# A nanobody interface with a bacterial Mur ligase domain

The target was a bacterial protein containing a Mur ligase C-terminal domain. Its site consisted mostly of loops, with an adjoining stretch of helix.

Target sequence: MPHRIEFAGEKGEVKFYDDSKGTNVDAVLRALQTFSSPVILLLGGRDKDGNFEALKPLLSEKTKQAILFGEARERIEPQISQSVPISKEATLKAAIQTAYRIAKPGDIVLLSPGCASFDEFSNYKERGNFFKEEVKNL

Starting nanobody: QVQLQESGGGLVQAGGSLRLSCAASGNTSSIDFMGWYRQAPGKEREFVAGIEDGTTGYADSVKGRFTISRDNAKNTVYLQMNSLKPEDTAVYYCAALDSVTYLEYWGQGTQVTVSS

A model of the two together, with the target as the first chain:
């Protein structure tokens, strides 16, 4: 599939990537593998039965911070908390703001939610468009 | 490349039920969202219910009354609408998203009219 990860913008030498169509854990695995340097990962939404433990090896290698958001954040945290530093936010908007606050020049912020969008959005395209718009407004 | 055909609309009295169907045909292998939207006269189209990678979601106005389901063998999604209200009167549209092309596909709509 061309462009699973879409460049959403750059602010303060921090690059933001939108992988909102990543609605399951396998998509997050593939997204993390595309980056050569550690990322700040936004992970969350509405989960059904996702196996987030499968992320643990790539989280320890490829992720400097996971920011868990939305409805699934409490379900995801215990599955991955020993592999990566965790922040939790109630909403995607708050997660984007936290990611920008903690990022340093040269860091990458990746939205690869691993969850359905229905806790805050009507579909993953709306979630992706929201992410891109929020990045513009940072 | 994807065609969506809605059926099941009609006239029903308040408190009644209808079941809408949306059959998808064509190249459906990368469709990972299907859902229902509605548009009442003079209003903007609004989300009603959806299935995204197997997870369901609902607009607040229909939670507890409407149920979305999918028959994977038939590539068909259903909207079971119970306890219908006059406010549910609208044209109901089926929509699908292609995860590869980002194209949106829409059916032609089916009228639901709820009389008081």

Numbering runs sequentially along each chain, without an antibody scheme. All structures and binding changes were computed from predicted interfaces; none was measured.

Initially, binder Glu52 in CDR2 hydrogen-bonded to target Ser117 and the backbones of Ser117 and Tyr124. In CDR1, Phe33 lay against target Phe118 and Asn123, while CDR3 reached target Lys21 and Lys125.

## The loops around target Tyr124

With p.Glu52Met/p.Glu104Trp, the predicted complex seemed far more loosely bound. No reliable pose emerged. Methionine could not reproduce Glu52's hydrogen bonds, nor tryptophan Glu104's salt bridge to target Lys125, but this trial did not separate the two losses.

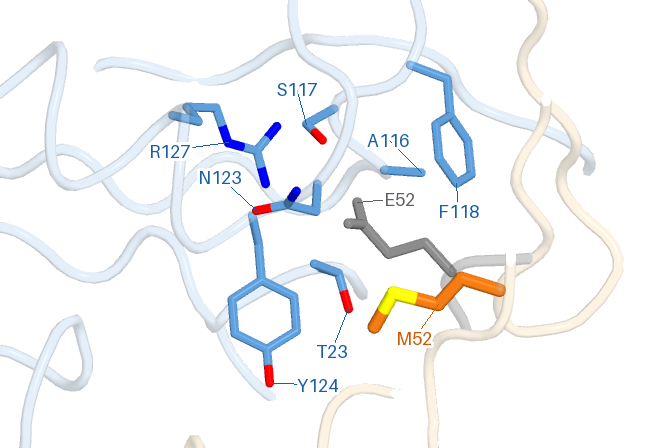
p.Glu52Met near target Ser117, Phe118 and Tyr124, with the old side chain gray, the new one orange and target residues blue. The close-ups each come from a single predicted structure, whose polar contacts are dashed; some don't hold up in repeat predictions, and the text doesn't count them.

The predicted effect of p.Ile51Arg/p.Ser99Asp was roughly neutral, and the starting design was retained. Residue 51 still only grazed target Phe118. Asp99 exchanged a backbone hydrogen bond to target Lys21 for packing and a bond to Tyr124, perhaps offsetting binder Asp32's lost hold on that tyrosine.

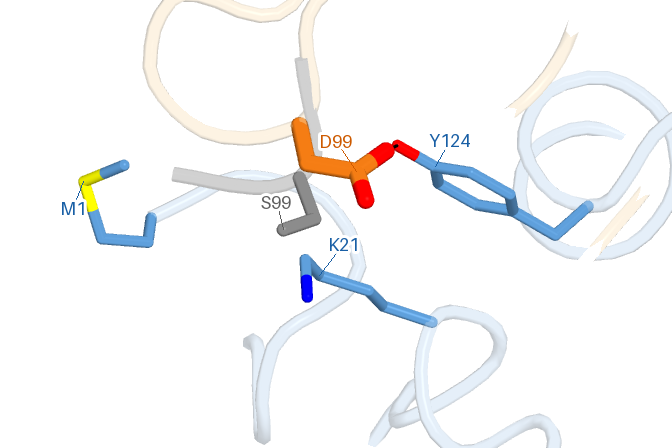
p.Ser99Asp beside target Met1, Lys21 and Tyr124.

Carrying p.Ser30Asn/p.Leu97Ile, the nanobody was predicted to bind more strongly and became the current lead. Residue 30 made no lasting contact in either form. Ile97 kept target Asn123 and Tyr124 but released Lys125, which gained packing and a backbone hydrogen bond from binder Tyr102. Isoleucine's branching may have resettled CDR3, although neither mutation was tested alone.

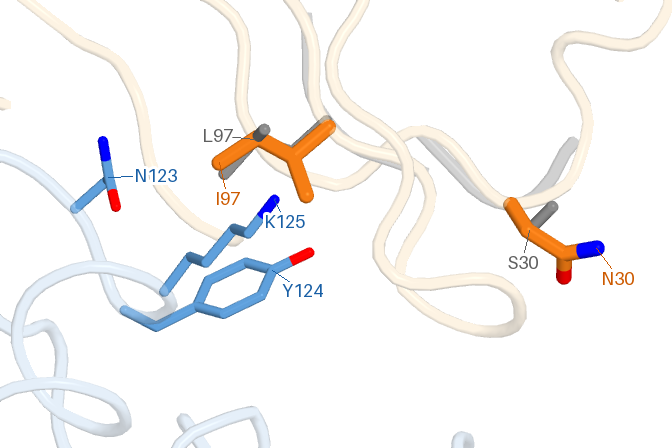
p.Ser30Asn/p.Leu97Ile with target Asn123, Tyr124 and Lys125.

With p.Glu104Phe, the modelled complex seemed about as tightly bound, leaving the lead unchanged. The salt bridge to target Lys125 disappeared, as did binder Asp53's hydrogen bond to target Thr23. Both appeared dispensable, pointing to Glu52 as the likelier loss in the first trial.

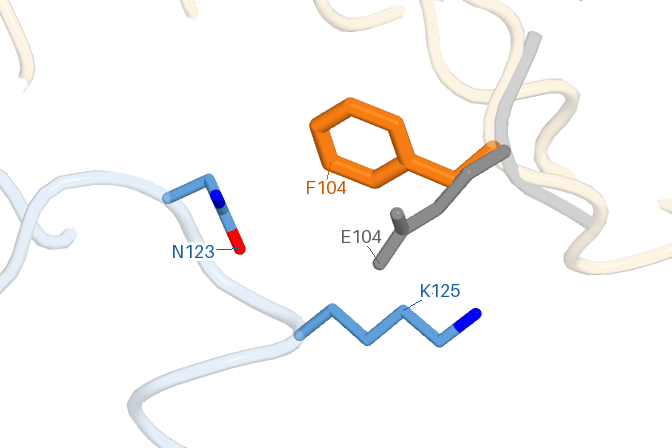
p.Glu104Phe beside target Asn123 and Lys125.

## Along target Ser122 to Lys125

The computed effect of p.Phe33Tyr was favorable, and the mutation was carried forward. The ring still rested on target Phe118 and Asn123, while its new hydroxyl bonded to the Ser122 backbone. Binder Gly54 also gained a backbone hydrogen bond to target Lys48. Adding polar contacts without sacrificing packing plausibly explained the gain.

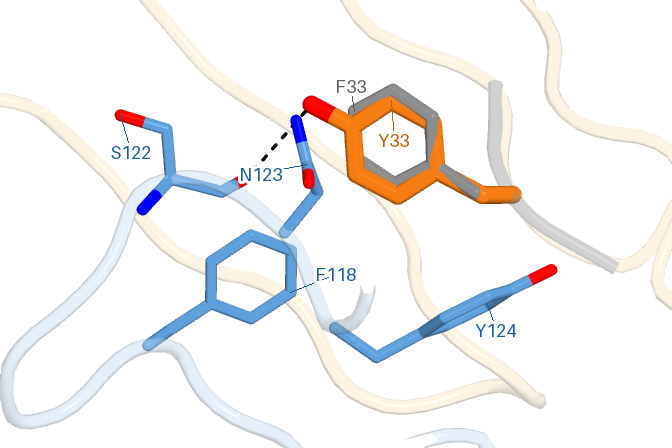
p.Phe33Tyr among target Phe118, Ser122 and Asn123.

Edited by p.Tyr33Asn/p.Ser99Gln/p.Tyr102Trp/p.Glu104Pro, the lead was expected to bind far less strongly. Asn33 met target Tyr124 but lost the ring's contacts, and Gln99 remained marginal. Trp102 kept only packing against target Lys125, and Pro104 lost the salt bridge. Since that bridge had seemed expendable, positions 33 and 102 were likelier causes, though proline could also have strained the loop.

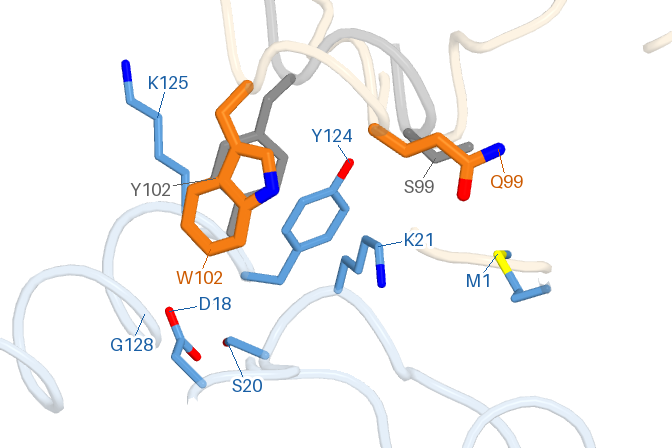
p.Ser99Gln/p.Tyr102Trp near target Lys21, Tyr124 and Lys125.

With p.Thr55Trp/p.Tyr102Asp, the predicted complex seemed more loosely bound. Trp55 lost target Arg46. Asp102 formed a salt bridge with target Lys125 and touched Pro2, but left Lys21 and Tyr124; binder Asp32 also lost that tyrosine. The new charge pair apparently did not repay these losses.

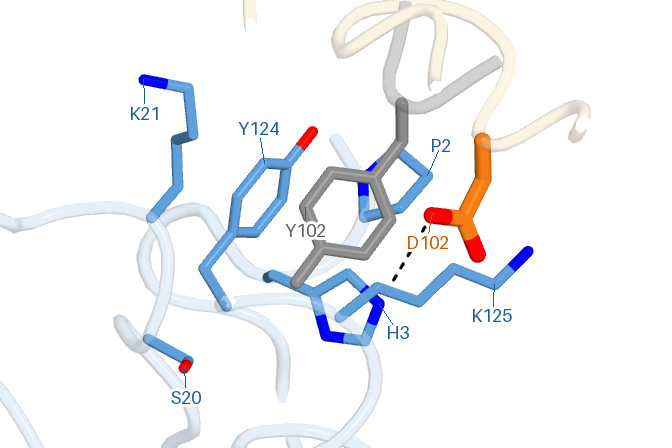
p.Tyr102Asp with target Pro2, Lys21, Tyr124 and Lys125.

The modelled effect of p.Ile97Thr was strongly detrimental. Threonine, branched like isoleucine but smaller and polar, no longer packed against target Asn123 and Tyr124, and binder Tyr102 lost target Tyr124 and Lys125. A new salt bridge from binder Asp32 to target Lys21 did not compensate, suggesting that hydrophobic bulk at 97 supported CDR3.

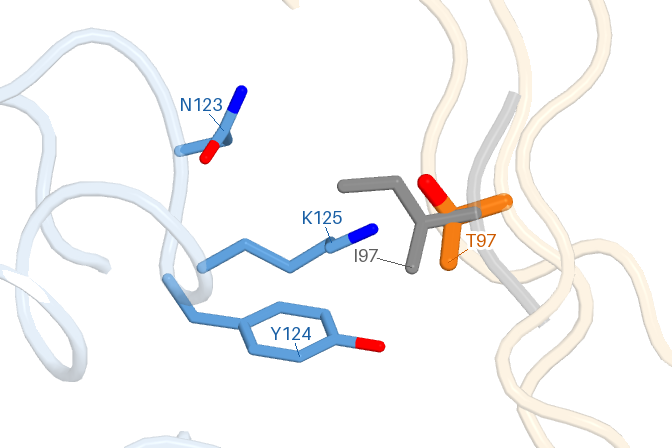
p.Ile97Thr beside target Asn123, Tyr124 and Lys125.

## CDR2 and the CDR3 edge

Bearing p.Asp32Ser/p.Gly50Ala/p.Glu52Tyr/p.Asp53Ser, the nanobody was predicted to bind far less strongly. It adopted a different pose, with Tyr52 against target Gln33, Leu58, Glu61 and Lys62, and the other mutated residues making little or no contact. Removing the acidic hydrogen-bonding groups probably cost it the original site.

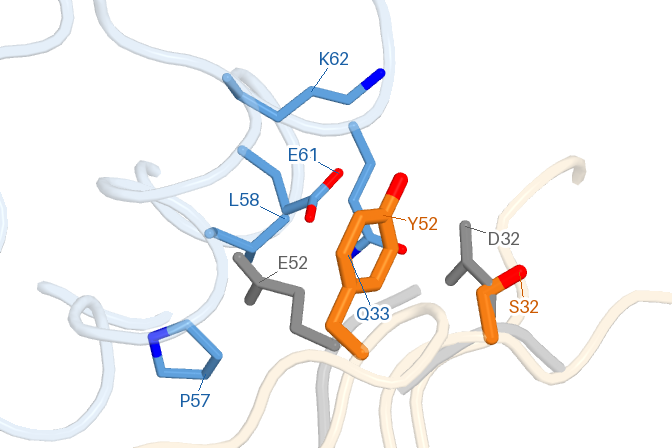
p.Asp32Ser/p.Glu52Tyr near target Gln33, Leu58 and Glu61, with the old binder superimposed on the new pose.

With p.Glu52Ile alone, the computed complex seemed far more loosely bound, and the binder could not be placed reliably. Glutamate had accepted hydrogen bonds from target Ser117 and the Tyr124 backbone. A hydrocarbon side chain would presumably leave those donors unsatisfied.

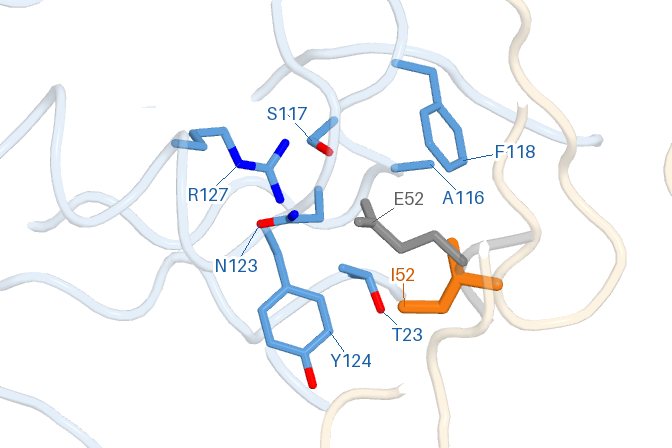
p.Glu52Ile overlaid on the earlier pose, near target Ser117, Phe118 and Tyr124.

The predicted effect of p.Gly54Ser/p.Val100Met/p.Tyr102Ala/p.Glu104Met was favorable, and all four mutations entered the current lead. Met100 reached target Met1, where valine had lacked a stable partner. Ala102 lost the ring's packing but met target Pro2 and kept its backbone bond to Lys125. Target Lys21 gained a salt bridge with binder Asp32 and packing with Ser99. Together these apparently outweighed the bonds that positions 54 and 104 lost to target Lys48 and Lys125, but no single mutation could be credited.

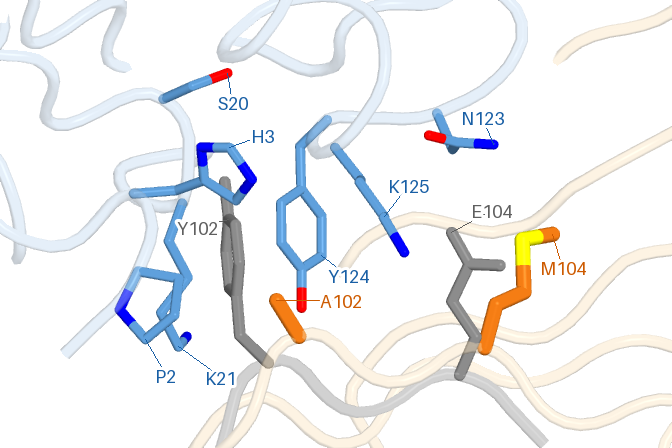
p.Tyr102Ala/p.Glu104Met with target Pro2, Asn123 and Lys125.

Given p.Glu52Ile, this lead too was expected to bind far less strongly. No dependable pose was found, so the remodelled CDR3 evidently could not replace glutamate's bonds to target Ser117 and Tyr124.

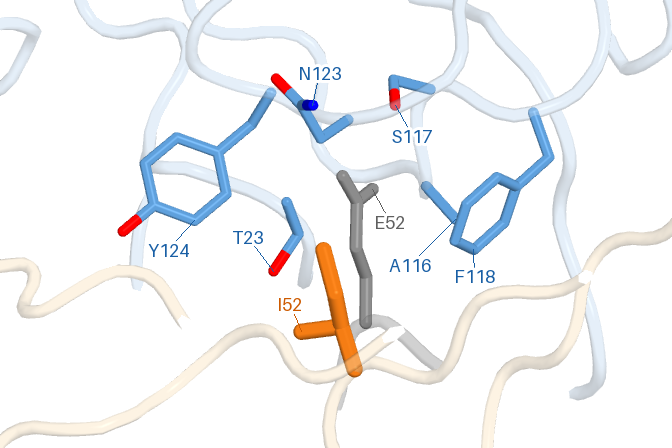
p.Glu52Ile placed on the earlier pose, beside target Ser117, Asn123 and Tyr124.

With p.Glu52Val/p.Thr55Arg/p.Thr56Glu/p.Asp98Met, the modelled complex seemed far more loosely bound, and its geometry was uncertain. Thr55 had rested against target Arg46 and Ala116, so arginine there might have met repulsion; Thr56 and Asp98 had been peripheral. Losing Glu52 was probably sufficient explanation.

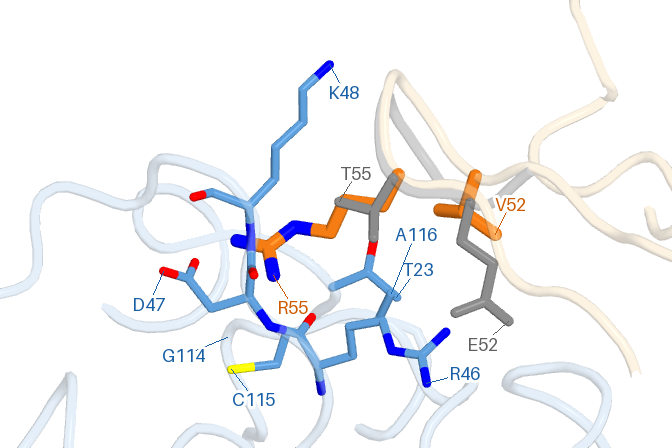
p.Glu52Val/p.Thr55Arg overlaid on the earlier pose, near target Arg46, Lys48 and Ala116.

## CDR1 and its neighbours

The computed effect of p.Tyr33Trp/p.Ser54Gly/p.Met100Leu/p.Met104Thr was about neutral, and the lead stood. Trp33 reproduced tyrosine's packing and its bond to the target Ser122 backbone, consistent with both being aromatic hydrogen-bond donors. Leu100 kept target Met1. Gly54 and Thr104 bonded to target Lys48 and Lys125, respectively, without net benefit.

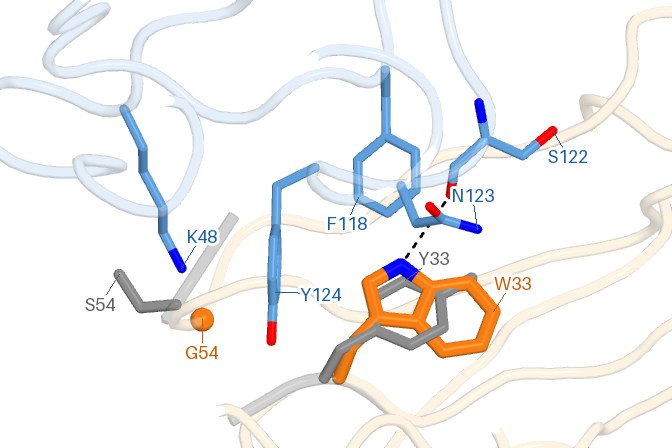
p.Tyr33Trp/p.Ser54Gly with target Lys48, Phe118 and Ser122.

Carrying p.Asp32Tyr/p.Gly57Ser, the nanobody was predicted to bind far less strongly, with no trustworthy pose. Tyrosine removed the charge that had paired with target Lys21. Serine added a side chain where glycine had skimmed target Arg46 and Phe118, possibly crowding them.

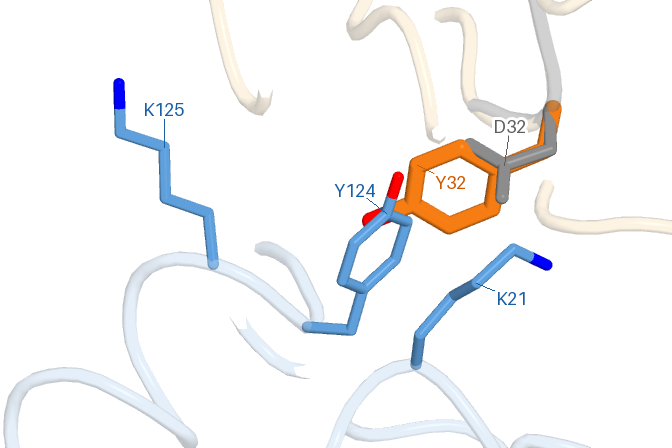
p.Asp32Tyr placed on the earlier pose, beside target Lys21, Tyr124 and Lys125.

With p.Asp32Gln/p.Gly57Asp, the predicted complex seemed far more loosely bound and again lacked a reliable arrangement. Glutamine could hydrogen-bond but could not form the salt bridge to target Lys21. Because position 57 never changed without position 32, their contributions remained unresolved.

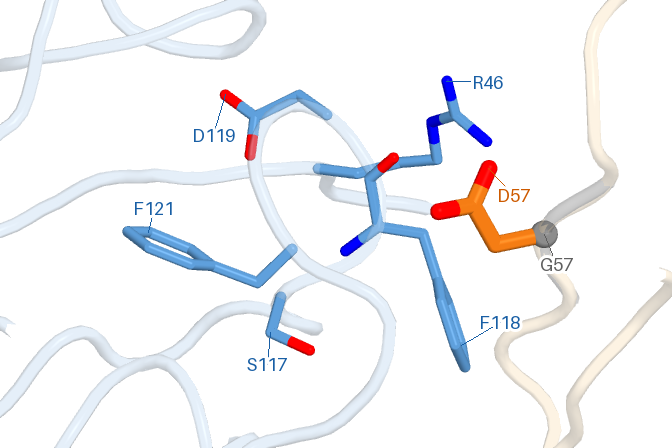
p.Gly57Asp overlaid on the earlier pose, near target Arg46, Phe118 and Asp119.

The modelled effect of p.Asp32Ser/p.Tyr33Asn/p.Ser54Thr/p.Ile97Thr was strongly detrimental. Ser32 kept a hydrogen bond to target Tyr124 but lost Lys21, and Asn33 gave up target Phe118, Ser122 and Asn123 for Tyr124. Thr54 stayed marginal. Thr97 lost its packing, and had already been damaging alone.

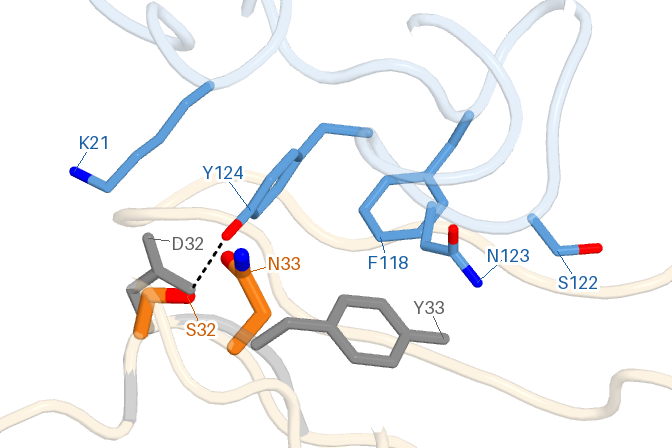
p.Asp32Ser/p.Tyr33Asn among target Lys21, Phe118, Ser122 and Tyr124.

## The interface as a whole

The best design carried p.Ser30Asn/p.Phe33Tyr/p.Gly54Ser/p.Leu97Ile/p.Val100Met/p.Tyr102Ala/p.Glu104Met. It was predicted to bind far more strongly than the starting nanobody, through a confidently modelled interface.

Final sequence: QVQLQESGGGLVQAGGSLRLSCAASGNTSNIDYMGWYRQAPGKEREFVAGIEDSTTGYADSVKGRFTISRDNAKNTVYLQMNSLKPEDTAVYYCAAIDSMTALMYWGQGTQVTVSS

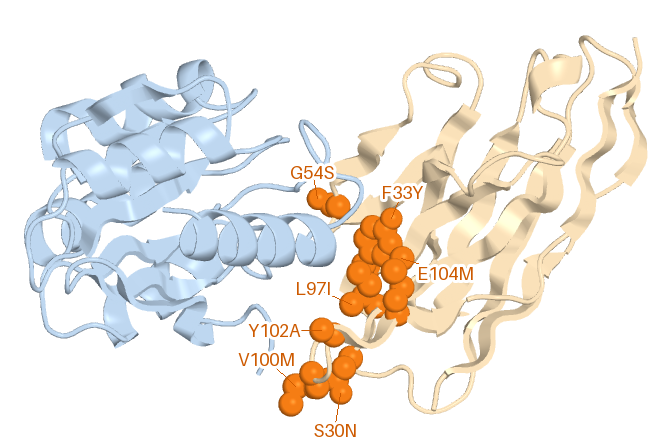
The final complex, with the target pale blue, the binder pale orange and side chains differing from the start as orange spheres.

The predictions favored a binder centred on target Ser117 to Lys125. They called for glutamate at binder position 52 to accept hydrogen bonds, an aromatic donor such as tyrosine or tryptophan at 33, and a hydrophobic side chain such as isoleucine at 97. Framework Tyr37 and Phe47 also met this stretch but were never varied. Less directly, the predictions supported keeping Asp32 opposite target Lys21, glycine at 57, methionine or leucine at 100, and the backbone bond from 102 to target Lys125.

Binder positions 54 and 104 tolerated change, and a salt bridge to target Lys125 brought no evident advantage. The predictions most clearly disfavored replacing Glu52 with a hydrophobic residue or making 97 small and polar; combinations that removed Asp32 or the ring at 33 also fared consistently poorly.